The starting design was a nanobody (VHH) modelled against a 6-phosphogluconate dehydrogenase NADP-binding domain-containing protein from Vibrio, where it sat across a helix and the loop that follows it. All structures and all gains or losses in binding were computed, and none was checked by experiment.

Target sequence, possibly a single domain of the protein: MAKISRLALIGFGLTAQNMLRLGVNQAERVITAFDPNTLHDDSCKTQLERFISSGVQGCFSVADAINSAHLILLSDAERDLTPWLEELVPQLKPGQMVADLRSGSVDKARLQQEVESQQAAFIDGEIDIHHDHLVIRSTQHTRLLEIFKSLDIRTAHLDLNHAS

Starting nanobody: EVQLLESGGGEVQPGGSLRLSCAASGFTASDYFMSWYRQAPGKQREWVSTITPKGLTFYAESVKGRFTISRDNAKNTLYLQMSSLRAEDTAVYYCAKSETFTAGPGPGADVYWGQGTLVTVKP

Residues are numbered sequentially along each chain, not by an antibody scheme. Phe58 of the binder's CDR2 lay against Lys45, Leu48, Glu49 and Ile52 of the target helix, and framework Trp47 and CDR3 Ala103 also met Ile52. In CDR3, Phe101 bridged the helix and the loop, flanked by Thr100 against target Cys59 and Asp64 and by Thr102 against target Gln57. Binder Glu99 lay near Asp64, Phe33 of CDR1 rested on target Phe60, and Lys54 of CDR2 formed a salt bridge with target Asp41. Each mutant was compared with the parent sequence, meaning the best design up to that point.

## Thr52→Phe

Thr52 in the binder's CDR2, which only grazed target Leu48, was replaced by phenylalanine. The mutation was predicted to be deleterious and was not kept. The mutant could not be placed reliably on the target, so its contacts were unknown, but a large ring may have been hard to accommodate in the space of a threonine.

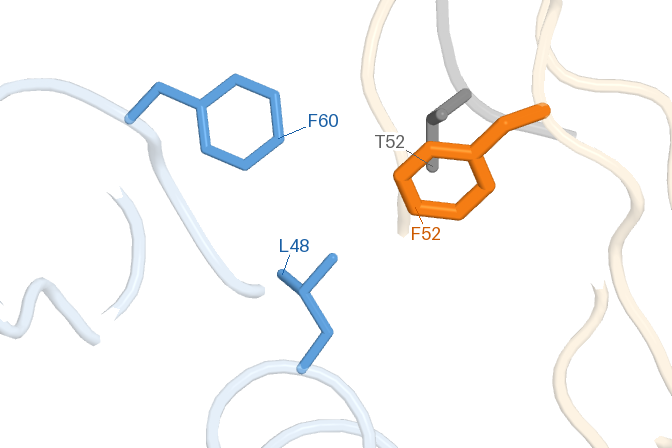
Thr52→Phe is shown with the old side chain in gray, the new one in orange, and target Leu48 and Phe60 in blue. Each close-up shows one of several predicted models, with close polar atoms joined by dashes; some don't hold up in repeat predictions, and the text doesn't count them.

## Asp110→Tyr

Tyrosine replaced CDR3 Asp110, which made marginal contact with target Asn67. The change was predicted to be neutral, and the parent sequence stayed as it was. No dependable model of the complex emerged, leaving no contacts to explain why a ring could stand in for the charge.

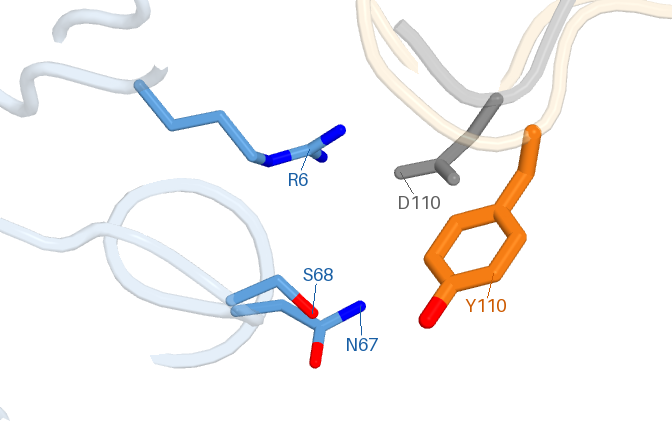
Asp110→Tyr is laid onto the pose of the parent sequence, beside target Arg6, Asn67 and Ser68.

## Ala103→Lys

Ala103 of CDR3, whose methyl group rested against target Ile52, became lysine. This mutant was inferior by the score and was set aside. Its binding geometry was uncertain, although a long, charged side chain was plausibly a poor partner for a hydrophobic part of the helix.

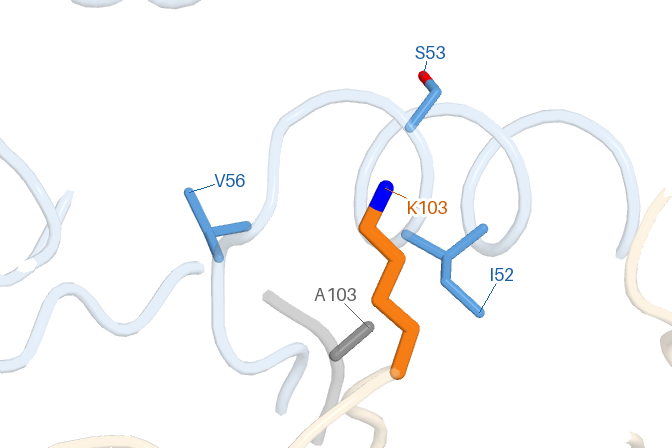
Ala103→Lys is shown with target Ile52, Ser53 and Val56.

## Phe101→Ile

Isoleucine was substituted for CDR3 Phe101, which contacted target Leu48, Ile52 and Gly58 and shared a backbone hydrogen bond with Gly58. The mutant was expected to be a stronger binder and became the parent sequence.

Ile101 preserved those interactions and also reached target Phe51. Beside it, binder Thr100 settled against target Gln57 and Gly58, and Thr102 gained a hydrogen bond to the backbone of target Val56. The compact, branched side chain probably fitted between helix and loop better than the flat ring, letting its neighbours draw closer.

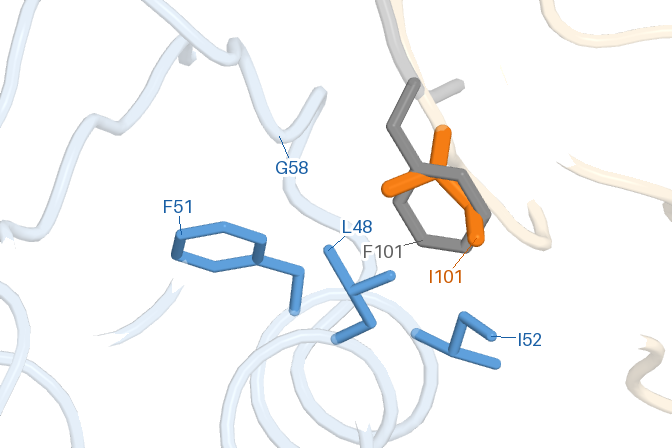
Phe101→Ile is shown among target Leu48, Phe51, Ile52 and Gly58.

## Leu56→Val

The binder's Leu56, in CDR2, leaned on target Lys45 and was shortened to valine. The calculation strongly disfavored this mutation, and leucine was retained. The complex could not be modelled with confidence, but valine may have lacked the reach to cover nonpolar surface on the helix, such as the aliphatic stem of the lysine.

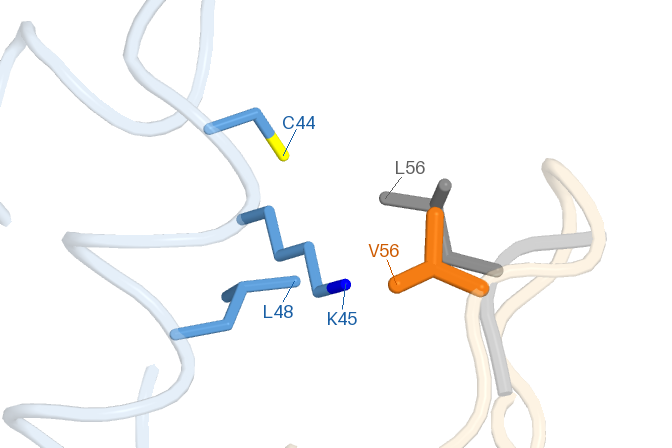
Leu56→Val is shown next to target Cys44, Lys45 and Leu48.

## Phe58→Tyr

This mutation added a hydroxyl to binder Phe58, the ring spanning target Lys45, Leu48, Glu49 and Ile52. The result was expected to be a much weaker binder and was discarded. No trustworthy arrangement of the two chains was obtained. One possible reason was that the closely surrounded ring left no room for a polar atom, which would also have to shed water on burial.

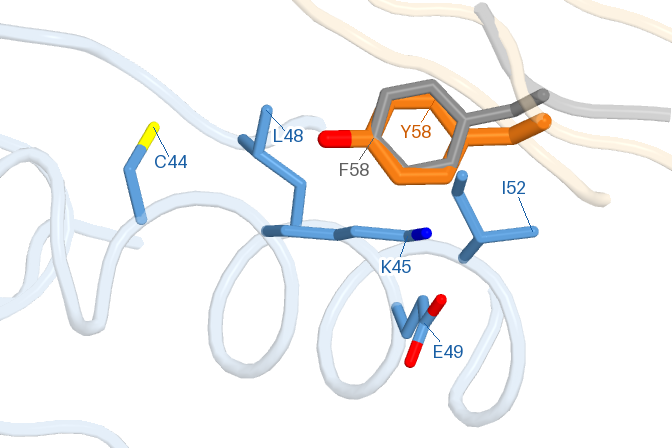
Phe58→Tyr is shown against target Cys44, Lys45, Leu48, Glu49 and Ile52.

## Ile101→Val

Binder Ile101, in contact with target Leu48, Phe51, Ile52 and Gly58, was trimmed by one carbon to valine. By the score this mutant was far inferior, so isoleucine stayed. Its placement on the target was unresolved. Because valine branches at the same point as isoleucine, the loss suggested that the site required enough hydrophobic volume to fill it.

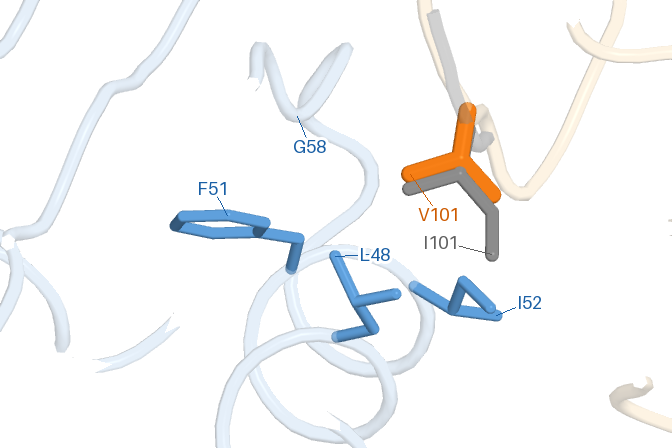
Ile101→Val is shown with target Leu48, Phe51, Ile52 and Gly58.

## Gly104→Lys

Gly104 of CDR3, which just brushed target Gly55, was changed to lysine. The mutation was predicted to be beneficial and joined Ile101 in the parent sequence.

Lys104 lay against Gly55 and made a hydrogen bond through its backbone to target Gln57, while the backbone of binder Gly108 gained one to target Arg6. No salt bridge to the lysine appeared, so the benefit may have come from added surface contact and a less flexible CDR3 more than from charge.

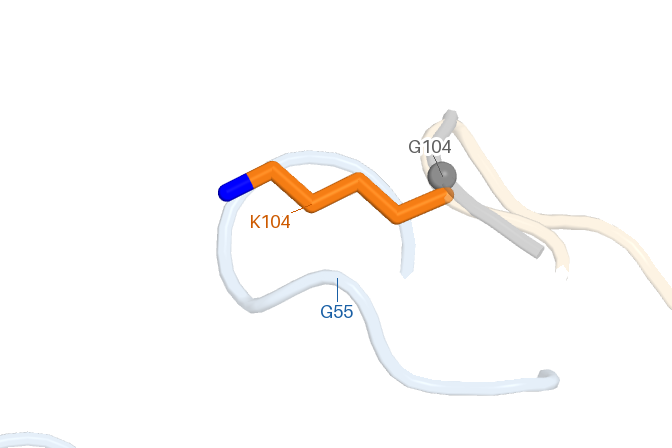
Gly104→Lys is shown beside target Gly55.

## Ile101→Leu

Binder Ile101, seated between the target helix and Gly58, was exchanged for its isomer leucine. The exchange was disfavored by the calculation and was not adopted. Leu101 kept target Leu48, Ile52 and the backbone bond to Gly58, but no longer nestled against Phe51 or Gly58. Binder Thr100 also lost its contact with Gly58, and Thr102 its bond to target Val56. With volume unchanged, side-chain shape was the likely cause.

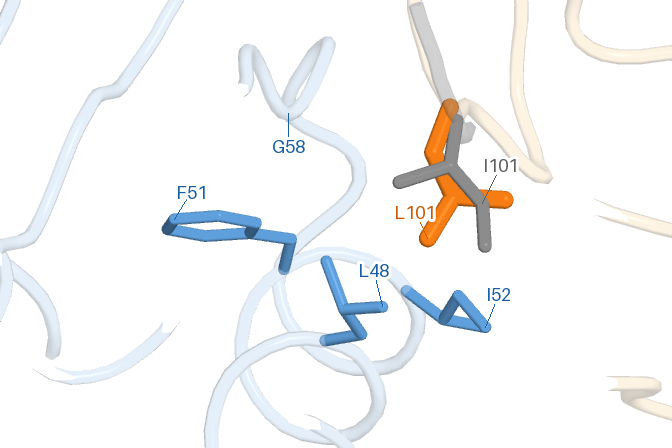
Ile101→Leu is shown among target Leu48, Phe51, Ile52 and Gly58.

## Pro107→Tyr

Pro107 of CDR3 skimmed target Ala27 and Val30 and was mutated to tyrosine. The score did not separate the mutant from the parent sequence, which was retained. Tyr107 made only a glancing contact with Val30, suggesting that this position was too peripheral for a larger ring to contribute.

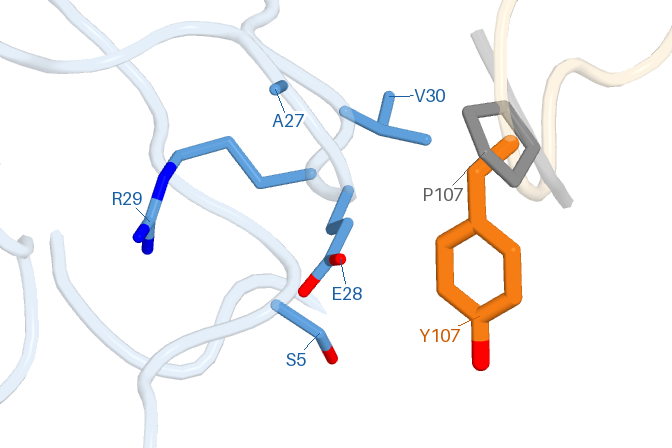
Pro107→Tyr is shown near target Ser5, Ala27, Glu28, Arg29 and Val30.

## Gly108→Lys

Lysine replaced CDR3 Gly108, whose backbone was hydrogen-bonded to target Arg6. The calculation neither favored nor disfavored the mutation, and glycine remained. Lys108 lost the bond and touched target Ser5, Arg6 and Val30 only lightly, which implied that the bond was worth little on its own.

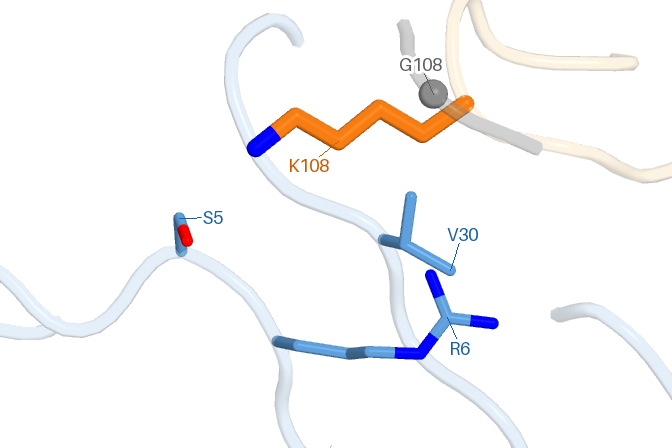
Gly108→Lys is shown with target Ser5, Arg6 and Val30.

## Phe33→Tyr

Phe33 of CDR1, the aromatic partner of target Phe60, became tyrosine. The mutant was expected to be a weaker binder and was dropped. Tyr33 still met Phe60, and the bond from binder Gly108 to target Arg6 disappeared. Since that bond had seemed dispensable, the contacts gave no clear explanation, though a hydroxyl may have been costly in these nonpolar surroundings.

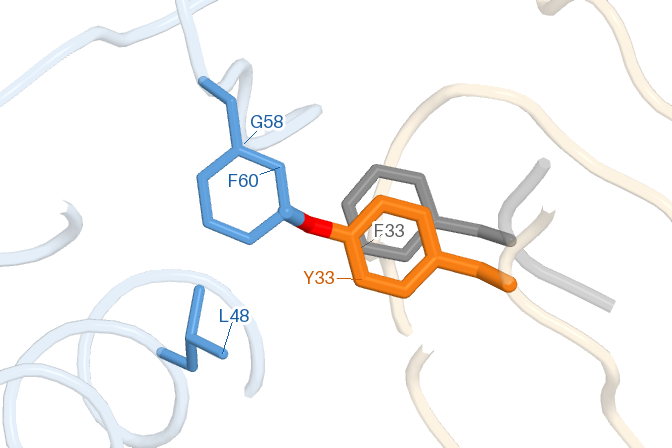
Phe33→Tyr is shown beside target Leu48, Gly58 and Phe60.

## Leu56→Glu

Binder Leu56, which in the current parent sequence rested on target Cys44, was replaced by glutamate. The mutation was predicted to be deleterious and was not carried forward. Glu56 only skirted target Cys44, Lys45 and Leu48, and binder Gly108 again lost its bond to Arg6. The carboxylate formed no salt bridge with Lys45. Together with the valine result, this suggested a need for both length and nonpolar character.

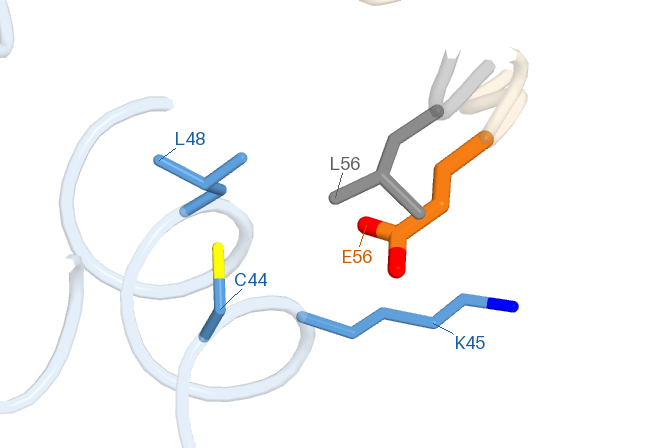
Leu56→Glu is shown with target Cys44, Lys45 and Leu48.

## Phe33→Trp

Binder Phe33, lying on target Phe60, was enlarged to tryptophan. This mutant was inferior by the score, and phenylalanine was kept. Trp33 contacted target Leu48 as well as Phe60, binder Thr102 gained a hydrogen bond to the backbone of target Gly55, and Ala103 regained contact with Ile52. However, hydrogen bonds from binder Thr100 to target Gln57 and from Gly108 to Arg6 were lost. The bulkier ring may have shifted CDR3 at a cost that outweighed the new contacts.

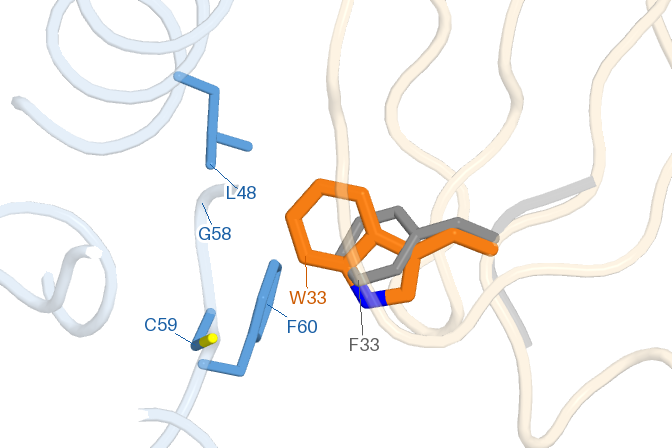
Phe33→Trp is shown against target Leu48, Gly58, Cys59 and Phe60.

## Glu99→Val

Glu99 of CDR3, whose carboxylate lay close to that of target Asp64, was changed to valine. The mutation was favored by the calculation and was adopted. Val99 made close contact with Asp64, although binder Thr100 drew away from target Gly58 and Ile101 from Leu48. Relief of the repulsion between like charges probably more than repaid those losses.

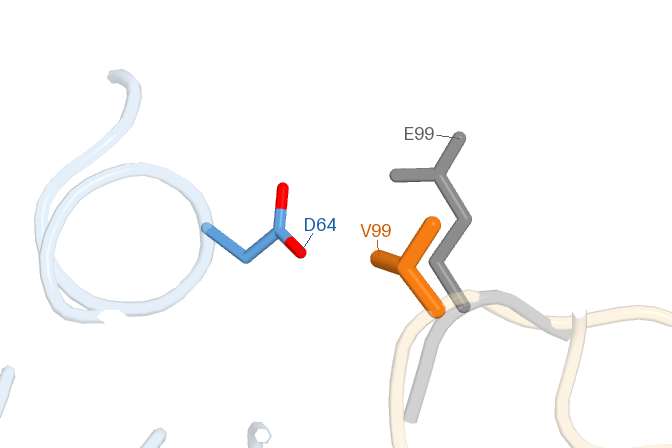
Glu99→Val is shown next to target Asp64.

## The resulting design

The best design overall was Glu99→Val/Phe101→Ile/Gly104→Lys, with all its mutations in CDR3. It was far superior to the starting design by the score, and its interface was predicted with confidence.

Final sequence: EVQLLESGGGEVQPGGSLRLSCAASGFTASDYFMSWYRQAPGKQREWVSTITPKGLTFYAESVKGRFTISRDNAKNTLYLQMSSLRAEDTAVYYCAKSVTITAKPGPGADVYWGQGTLVTVKP

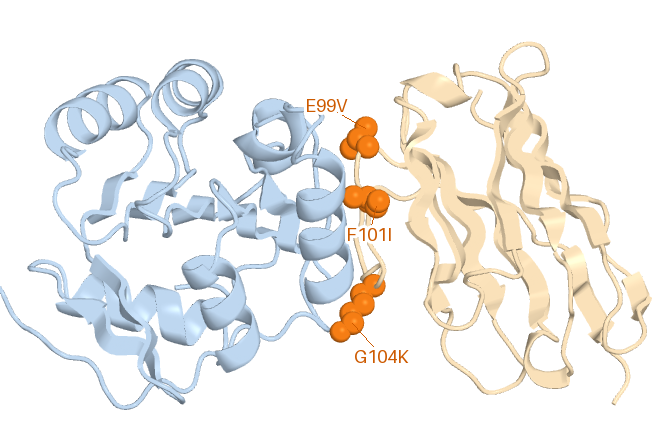
The whole complex is shown with the target in pale blue, the binder in pale orange, and the side chains of Glu99→Val/Phe101→Ile/Gly104→Lys as orange spheres.

The predictions favored a binder that covered the target helix and Phe60 with closely fitted nonpolar side chains. On the binder, this meant phenylalanine at 58 along the helix, leucine at 56 against Lys45, phenylalanine at 33 against Phe60, and isoleucine at 101 against Ile52 and Gly58. Binder Trp47 and Pro53 added nonpolar contact and Lys54 paired with target Asp41, but these were never varied.

Along the target loop, the favored design made hydrogen bonds from Thr100 to Gln57, from the Ile101 backbone to Gly58, and from Thr102 to Val56. Lysine was preferred to glycine at binder position 104, beside target Gly55, and uncharged valine to glutamate at 99, beside Asp64. Binder positions 107, 108 and 110 each tolerated the substitution tried, although Asp110 formed a salt bridge with target Arg6 in the final model.

The predictions argued against adding a hydroxyl at binder position 33 or 58, adding bulk at 33 or 52, and introducing glutamate at 56 or lysine at 103. They also disfavored shortening 56 or 101, or moving the branch at 101. At the centre of this interface, even conservative substitutions carried a predicted cost.